A helical minibinder against a Planctomycetota thioesterase

The starting design is an 86-residue minibinder that lays its first and fifth helices against the strands and an adjoining loop of its target, a thioesterase from Planctomycetota. Every structure and binding outcome described here is computed, and none has been measured.

Target sequence: MDHPVTYTHEVRVRYAETDRMGVLHHSRIFVLLELARTEMLRRHGMTYRQMEDEGWFLVIVKASCDFKAPAHYDDVLLIETTITRVTQTRIDHAYRVTRKSDGELIAEAETTLACLDRDGSVQRIPGNLRELLGV

Starting design: MSNRQRFLLNVIKLLKEFAGDDKVALAALDEAERLVREERYEDMHQFHQDYFAKNLEAYHKYPGLGAFVAGLSKAYAYAKAFAENQ

The predicted pose of the binder on its target:
Amino acid sequence: MDHPVTYTHEVRVRYAETDRMGVLHHSRIFVLLELARTEMLRRHGMTYRQMEDEGWFLVIVKASCDFKAPAHYDDVLLIETTITRVTQTRIDHAYRVTRKSDGELIAEAETTLACLDRDGSVQRIPGNLRELLGV
Amino acid sequence: MSNRQRFLLNVIKLLKEFAGDDKVALAALDEAERLVREERYEDMHQFHQDYFAKNLEAYHKYPGLGAFVAGLSKAYAYAKAFAENQ
């Protein structure tokens, strides 16, 4: 039985992230997703900074987002992040973004992260990270 | 070749592999590659910003577009930090 790692991050949409109508720019979604998966890793006892200091760099190599409804300035978004697959060199995440106030589905997304060395070459995900994530 | 350039070229190569036959993503990656080979990193930043503006509504339609936008932005930040530490 698989028990995927799931974490929900709460974020408020800031004015700088919106257009003149107060609607969250679609391009900002991936920044919010990065915040969510960064915090998820922190809650499991490891930070992106710690990994980077040790020479492991996670970079998005595939991404998609299906925008279901607009988000507005001052909305509070709940970003449910699930690790859906971990290979020797990649981590897949799925995301479900809802507005806290009314539960409306704002977006669904997926990303693939590759683990790179300082030269930008693919390398194995560190064993302590794999162990931490139950893989 | 500098560490910055090497890192960015290798990331772009990897992004092209994942882009497959996504013509929009491949064209953007070809331009990014040209700028990196010419060491025009300031122009690369501006190109990335302009690309966001042109393609705001396309992210769900073109699977490689989100990877270009998010992946290259992060790779650029890493590469800049490498150069500052030399």

On binder helix 1, R6, F7 and N10 meet the target loop around D119, while L14, L15 and F18 gather around target V61. On helix 5, A67 and A70 lie against the strands, K74 forms a salt bridge with target E34, and Y78 and F82 cover target F57. Helices 3 and 4 reach target S27, D66 and F67. All changes are made in the binder, and each variant is compared with the current lead, initially this design.

Following F52N+G71Y, the binder is predicted to bind far more weakly. N52 still touches target S27, but where G71 just brushed target V59 and I60, tyrosine finds no steady partner. Binder A70 and F82 also lose target F30 and F57, respectively. A bulky residue at 71 may displace helix 5, although the two changes cannot be separated.

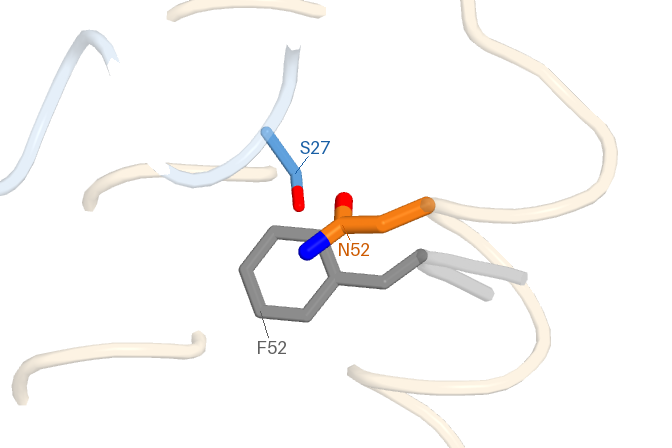
F52N beside target S27, with the old side chain in gray, the new one in orange and target residues in blue. Only one of the repeated predictions is pictured each time, with dashes for its possible hydrogen bonds; only those that persist from model to model count as bonds in the text.

The reading on H48V+F52Y is a predicted gain in affinity. Position 48 has no steady target contact with either residue. Y52 keeps the contact with target S27 and adds a hydrogen bond to its backbone, which phenylalanine, lacking a hydroxyl, cannot offer. That bond is a plausible but unproven source of the gain, which comes even as binder A70 loses target I60. This variant becomes the current lead.

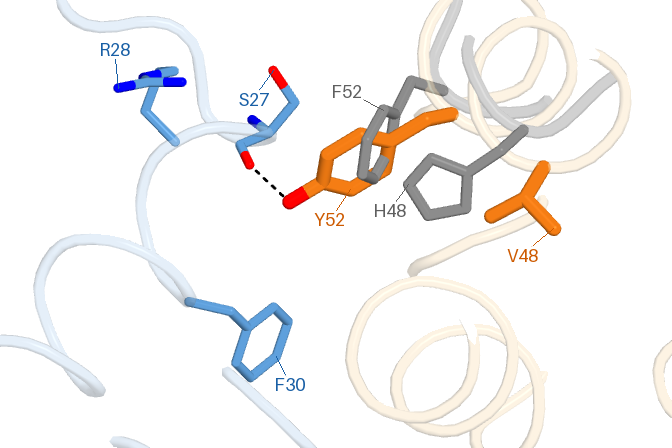
F52Y and H48V, with target S27, R28 and F30.

For Y52Q+Y78V, the predicted call is little effect on binding, and the lead stands. Q52 touches target S27 without the hydrogen bond, and V78 keeps target F57 but gives up target E52 and V59. Binder K74 gains a salt bridge with target E52, which may offset these losses.

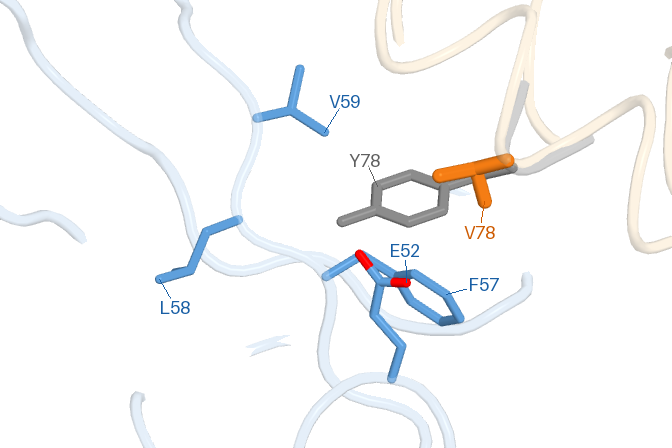
Y78V near target E52, F57, L58 and V59.

Computed against the current lead, F7N+F82W is strongly negative for binding. F7 spans target R118, D119 and G120, whereas N7 touches D119 and hydrogen-bonds to the backbone of R118. W82 retains target R118 but loses F57. The new polar bond seems a poor exchange for aromatic coverage, though either change could be responsible.

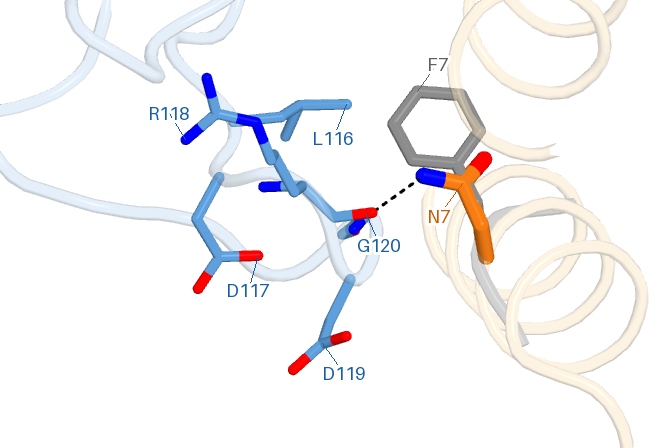
F7N beside the target stretch from L116 to G120.

Following H60S+S73E, the binder is expected to bind about as strongly as before, so neither change is kept. Serine gives up the contact of H60 with target F67, and position 73 has no steady partner either way. In this pose, the histidine contact appears to contribute little.

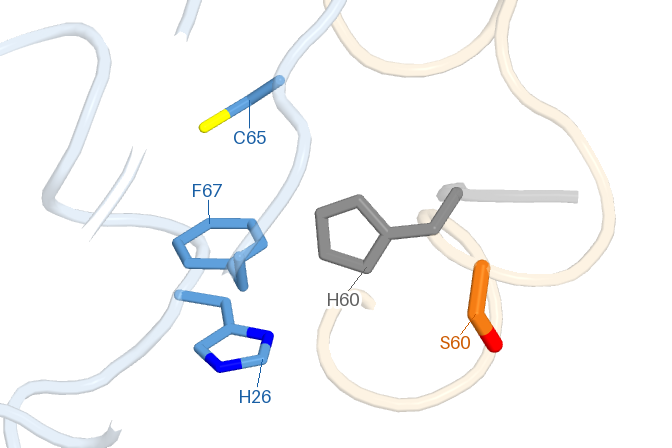
H60S near target H26, C65 and F67.

H60L+G71F reads as a large loss in predicted affinity. L60 keeps target F67 and adds H26, and F71 presses against target V59. Meanwhile binder R6 loses a salt bridge with target D119, and binder A70 loses target F30, as it did alongside G71Y. A ring at 71 may make its own contact at the expense of the surrounding fit.

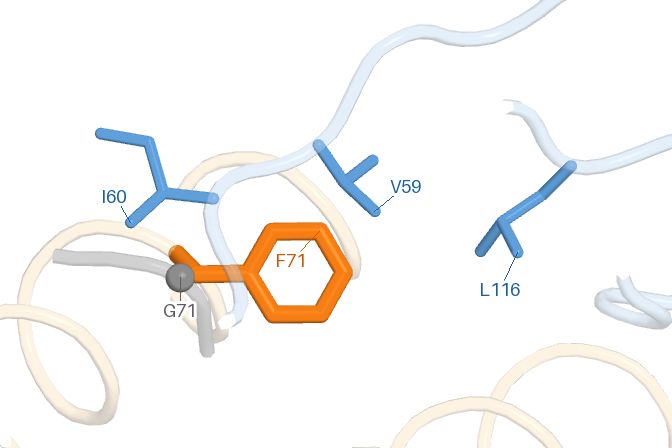
G71F near target V59, I60 and L116.

For Y62S, the prediction is enhanced binding. The tyrosine, in a binder loop, has no steady target contact, and serine only grazes target A63. Its neighbour P63, however, now rests against target K62 and makes a backbone-to-backbone hydrogen bond with target A63, while binder A67 reaches target I60. The smaller residue probably lets the start of helix 5 settle against the strand. Y62S joins the current lead.

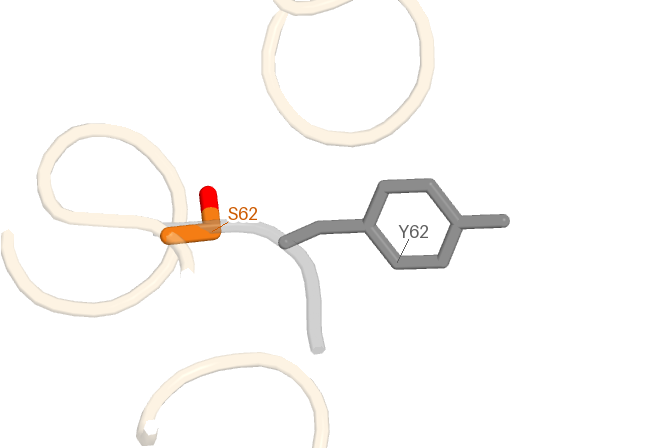
Y62S, with no target residue near enough to be drawn.

Set against this lead, R6N+G71Q computes as strongly negative for binding. N6 all but loses target D119. Q71 contacts target V59 and I60 and hydrogen-bonds to the I60 backbone, yet binder A67 loses target I60 and binder F7 loses target R118. Even a side chain that finds a partner may be too large at 71, although the lost arginine could also matter.

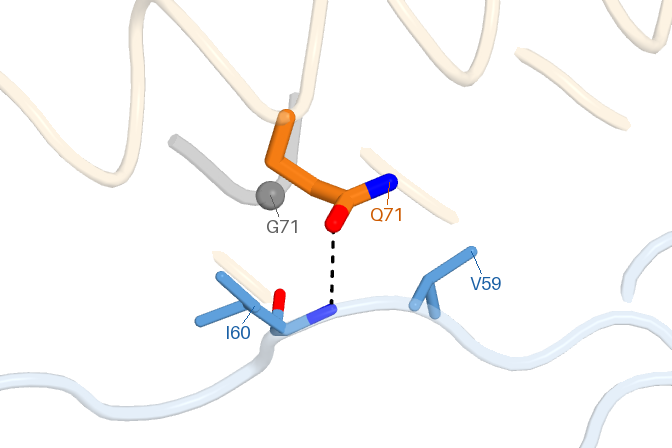
G71Q beside target V59 and I60.

Following H60N+P63W, modelled binding is weaker. Position 60 only skims the target with either residue. W63 spreads over target K62, A63 and S64 but lacks proline's backbone hydrogen bond to A63, and binder A67 loses target I60. Close backbone pairing may be worth more here than a broad side chain, though the pair of changes leaves that unproven.

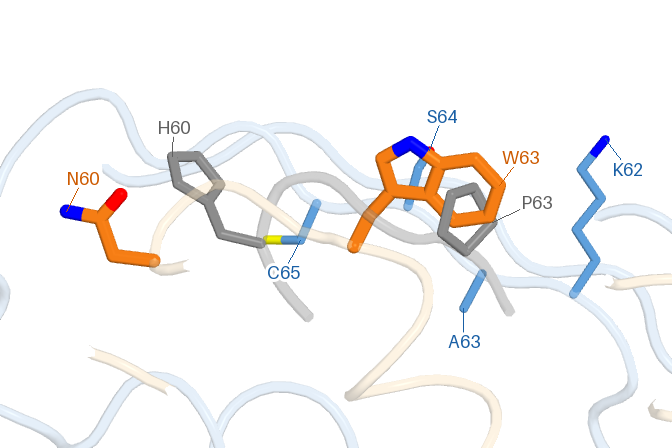
P63W and H60N near target K62, A63, S64 and C65, with the old binder laid onto the new pose.

The reading on Y52S+G71M is a large predicted loss in affinity. S52 scarcely reaches target S27. M71 lies against target V59 and I60, while binder Y78 loses target V59 and binder F7 loses target D119. Crowding at 71 is again a likely explanation, here confounded with removal of the ring at 52.

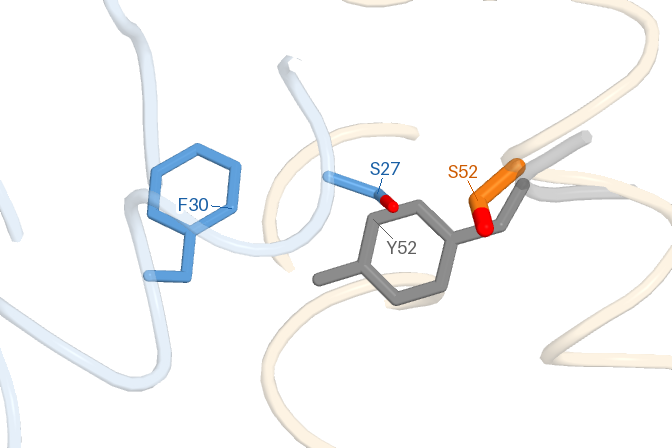
Y52S near target S27 and F30.

For Y59V, the predicted call is stronger binding. Neither residue at this helix 4 position does more than brush the target. Nearby, however, binder Y52 gains target F30, and binder H60 gains target H26 and I29. Removing the large ring probably lets these neighbours move closer to the target helix. Y59V is carried into the current lead.

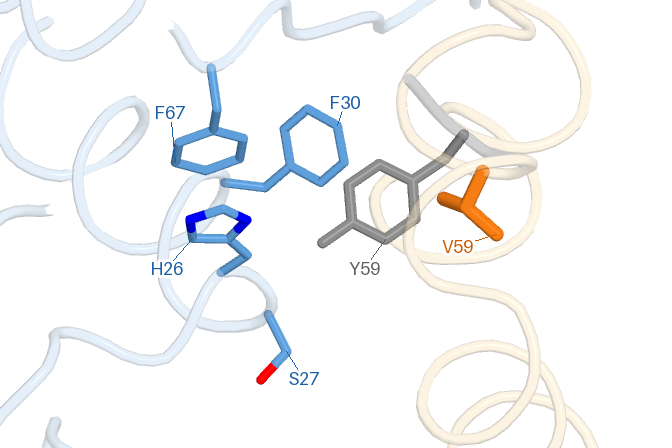
Y59V near target H26, S27, F30 and F67.

Computed against that lead, V24E+H60L is about flat for binding and is set aside. Position 24, on helix 2, makes no steady target contact. H60 by now nestles among target H26, I29, F30, C65 and F67, with a backbone-to-backbone hydrogen bond to C65. Leucine keeps that bond and the contacts with target F30 and F67, which may be enough to stand in for histidine.

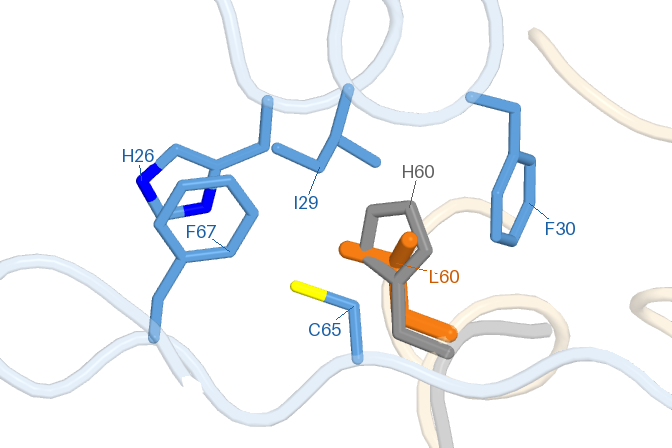
H60L among target H26, I29, F30, C65 and F67.

Following A67V, the binder is predicted to bind far more weakly. Alanine fits against target I60 and V61, while valine shifts to target V61, K62 and A63. Binder Y52 and H60 both lose target F30, and H60 also loses target I29. This single change suggests that a branched side chain at 67 acts as a wedge, lifting other parts of the binder away.

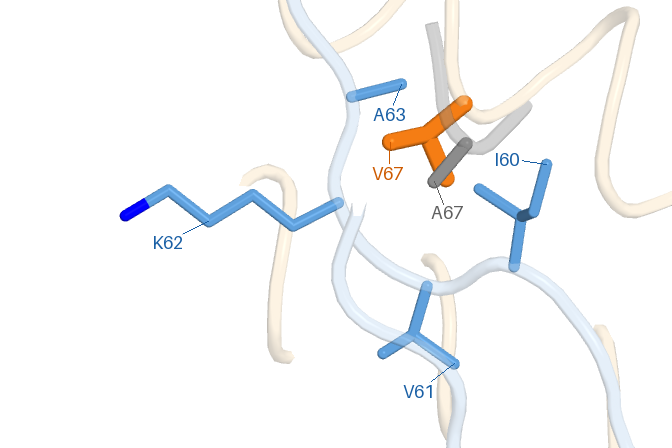
A67V beside target I60, V61, K62 and A63.

F18M+G66S reads as no real difference in predicted affinity, and the lead is unchanged. Methionine keeps the contacts of F18 with target V61, K62 and R90. S66 firms up glycine's faint contacts with target F30 and A63 and hydrogen-bonds to the A63 backbone, but binder P63 loses its own bond to that residue. One bond may simply replace the other.

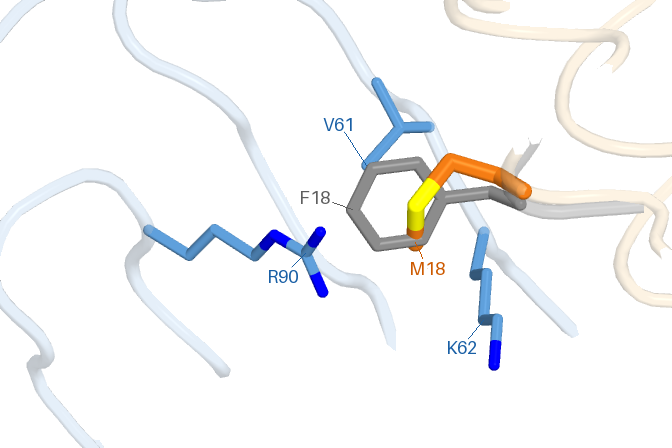
F18M near target V61, K62 and R90.

For F18Y+F82Q, the prediction is essentially unchanged binding, and neither change is kept. Y18 holds the same target neighbours and adds a hydrogen bond to target R90, while Q82 loses target F57 and hardly reaches R118. A gain and a loss may cancel, or both may be small.

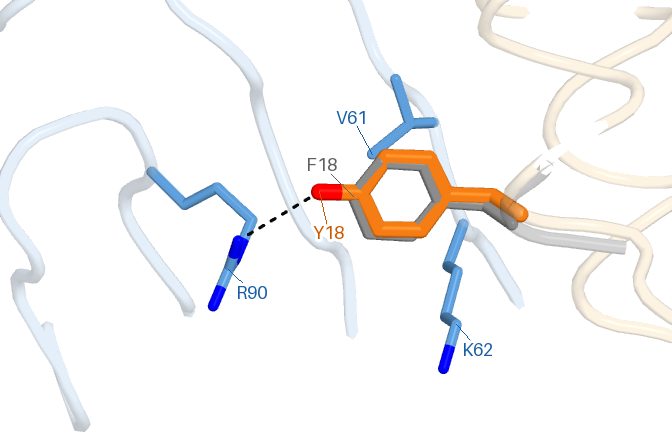
F18Y near target V61, K62 and R90.

Compared with the current lead, Y78V alone computes as about flat for binding and is not adopted. As before, valine keeps target F57 and releases target E52 and V59, while binder K74 picks up a salt bridge to target E52. The tyrosine's hydrogen bond thus appears dispensable, perhaps because lysine takes over its partner.

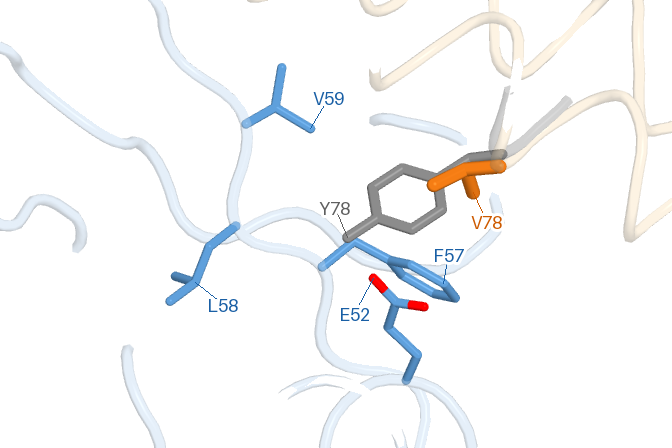
Y78V beside target E52, F57, L58 and V59.

Following A67G, the binder is expected to bind about as strongly as before, and alanine stays. Glycine only skims the target strand from I60 to A63, while binder A70 regains target I60. Taken with A67V, this suggests that smallness at 67 matters more than the contacts of the methyl group.

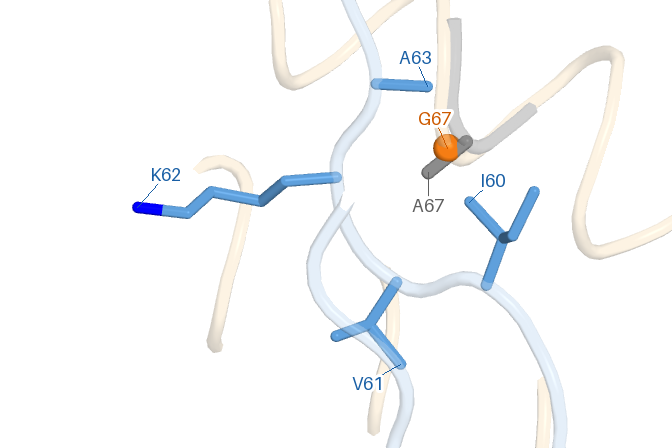
A67G beside target I60, V61, K62 and A63.

The reading on R6K+N10L is a predicted loss in affinity. K6 makes only glancing contact with target D119, and L10 still touches target G120 but cannot make asparagine's hydrogen bond to the D119 backbone. Both changes loosen contact with the same loop, so neither can be singled out.

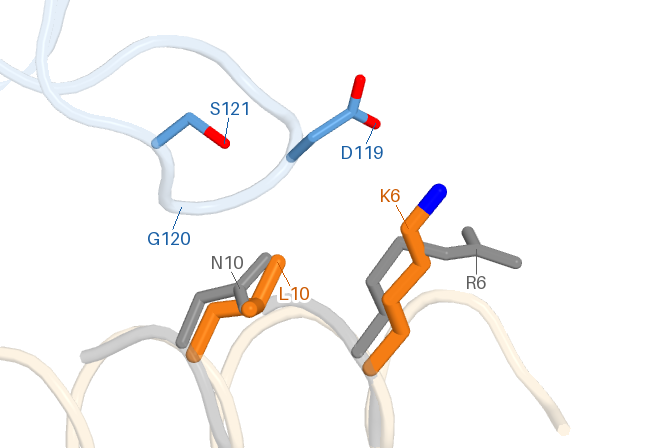
N10L and R6K near target D119, G120 and S121.

The best design overall carries H48V+F52Y+Y59V+Y62S. It is predicted to bind far better than the starting design, and its interface is modelled with confidence.

Final design: MSNRQRFLLNVIKLLKEFAGDDKVALAALDEAERLVREERYEDMHQFVQDYYAKNLEAVHKSPGLGAFVAGLSKAYAYAKAFAENQ

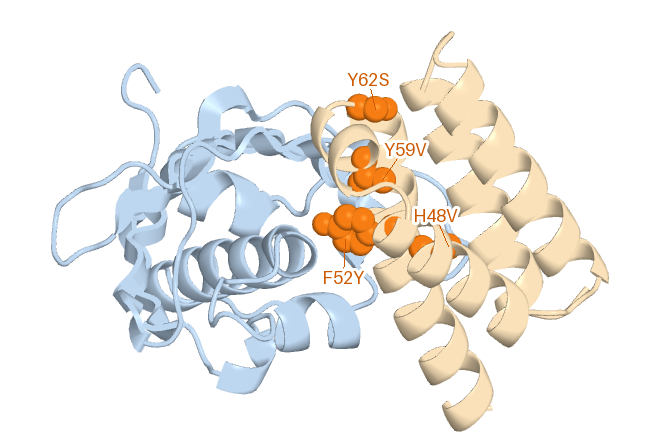
The whole final complex, with the target in pale blue, the binder in pale orange and the side chains that differ from the start as orange spheres.

Against this target, the predictions favor a binder whose helix 5 lies close to the strand running through target V59 to A63. That calls for alanine or glycine at binder position 67, where valine is costly, and for glycine at 71. Every larger residue tried at 71 accompanies a large predicted loss, though always with a second change. Valine at 59 and serine at 62 are each favored over tyrosine, apparently because they let binder H60 and P63 approach the target and pair with the backbone of its C65 and A63.

Around that close fit, the predictions favor keeping binder R6, F7 and N10 on the target's D119 loop, where they supply a long basic side chain, an aromatic face and a hydrogen-bonding amide. Hydrophobic binder residues at 14, 15 and 18 cover target V61, binder Y52 meets target S27 and F30, and binder K74 pairs with target E34, although 14, 15 and 74 are never varied. There is latitude at binder 18, 60, 78 and 82, and glutamine at 52 is tolerated in one pairing. The main thing to avoid is added bulk facing the target strand, where a new local contact tends to cost established ones elsewhere.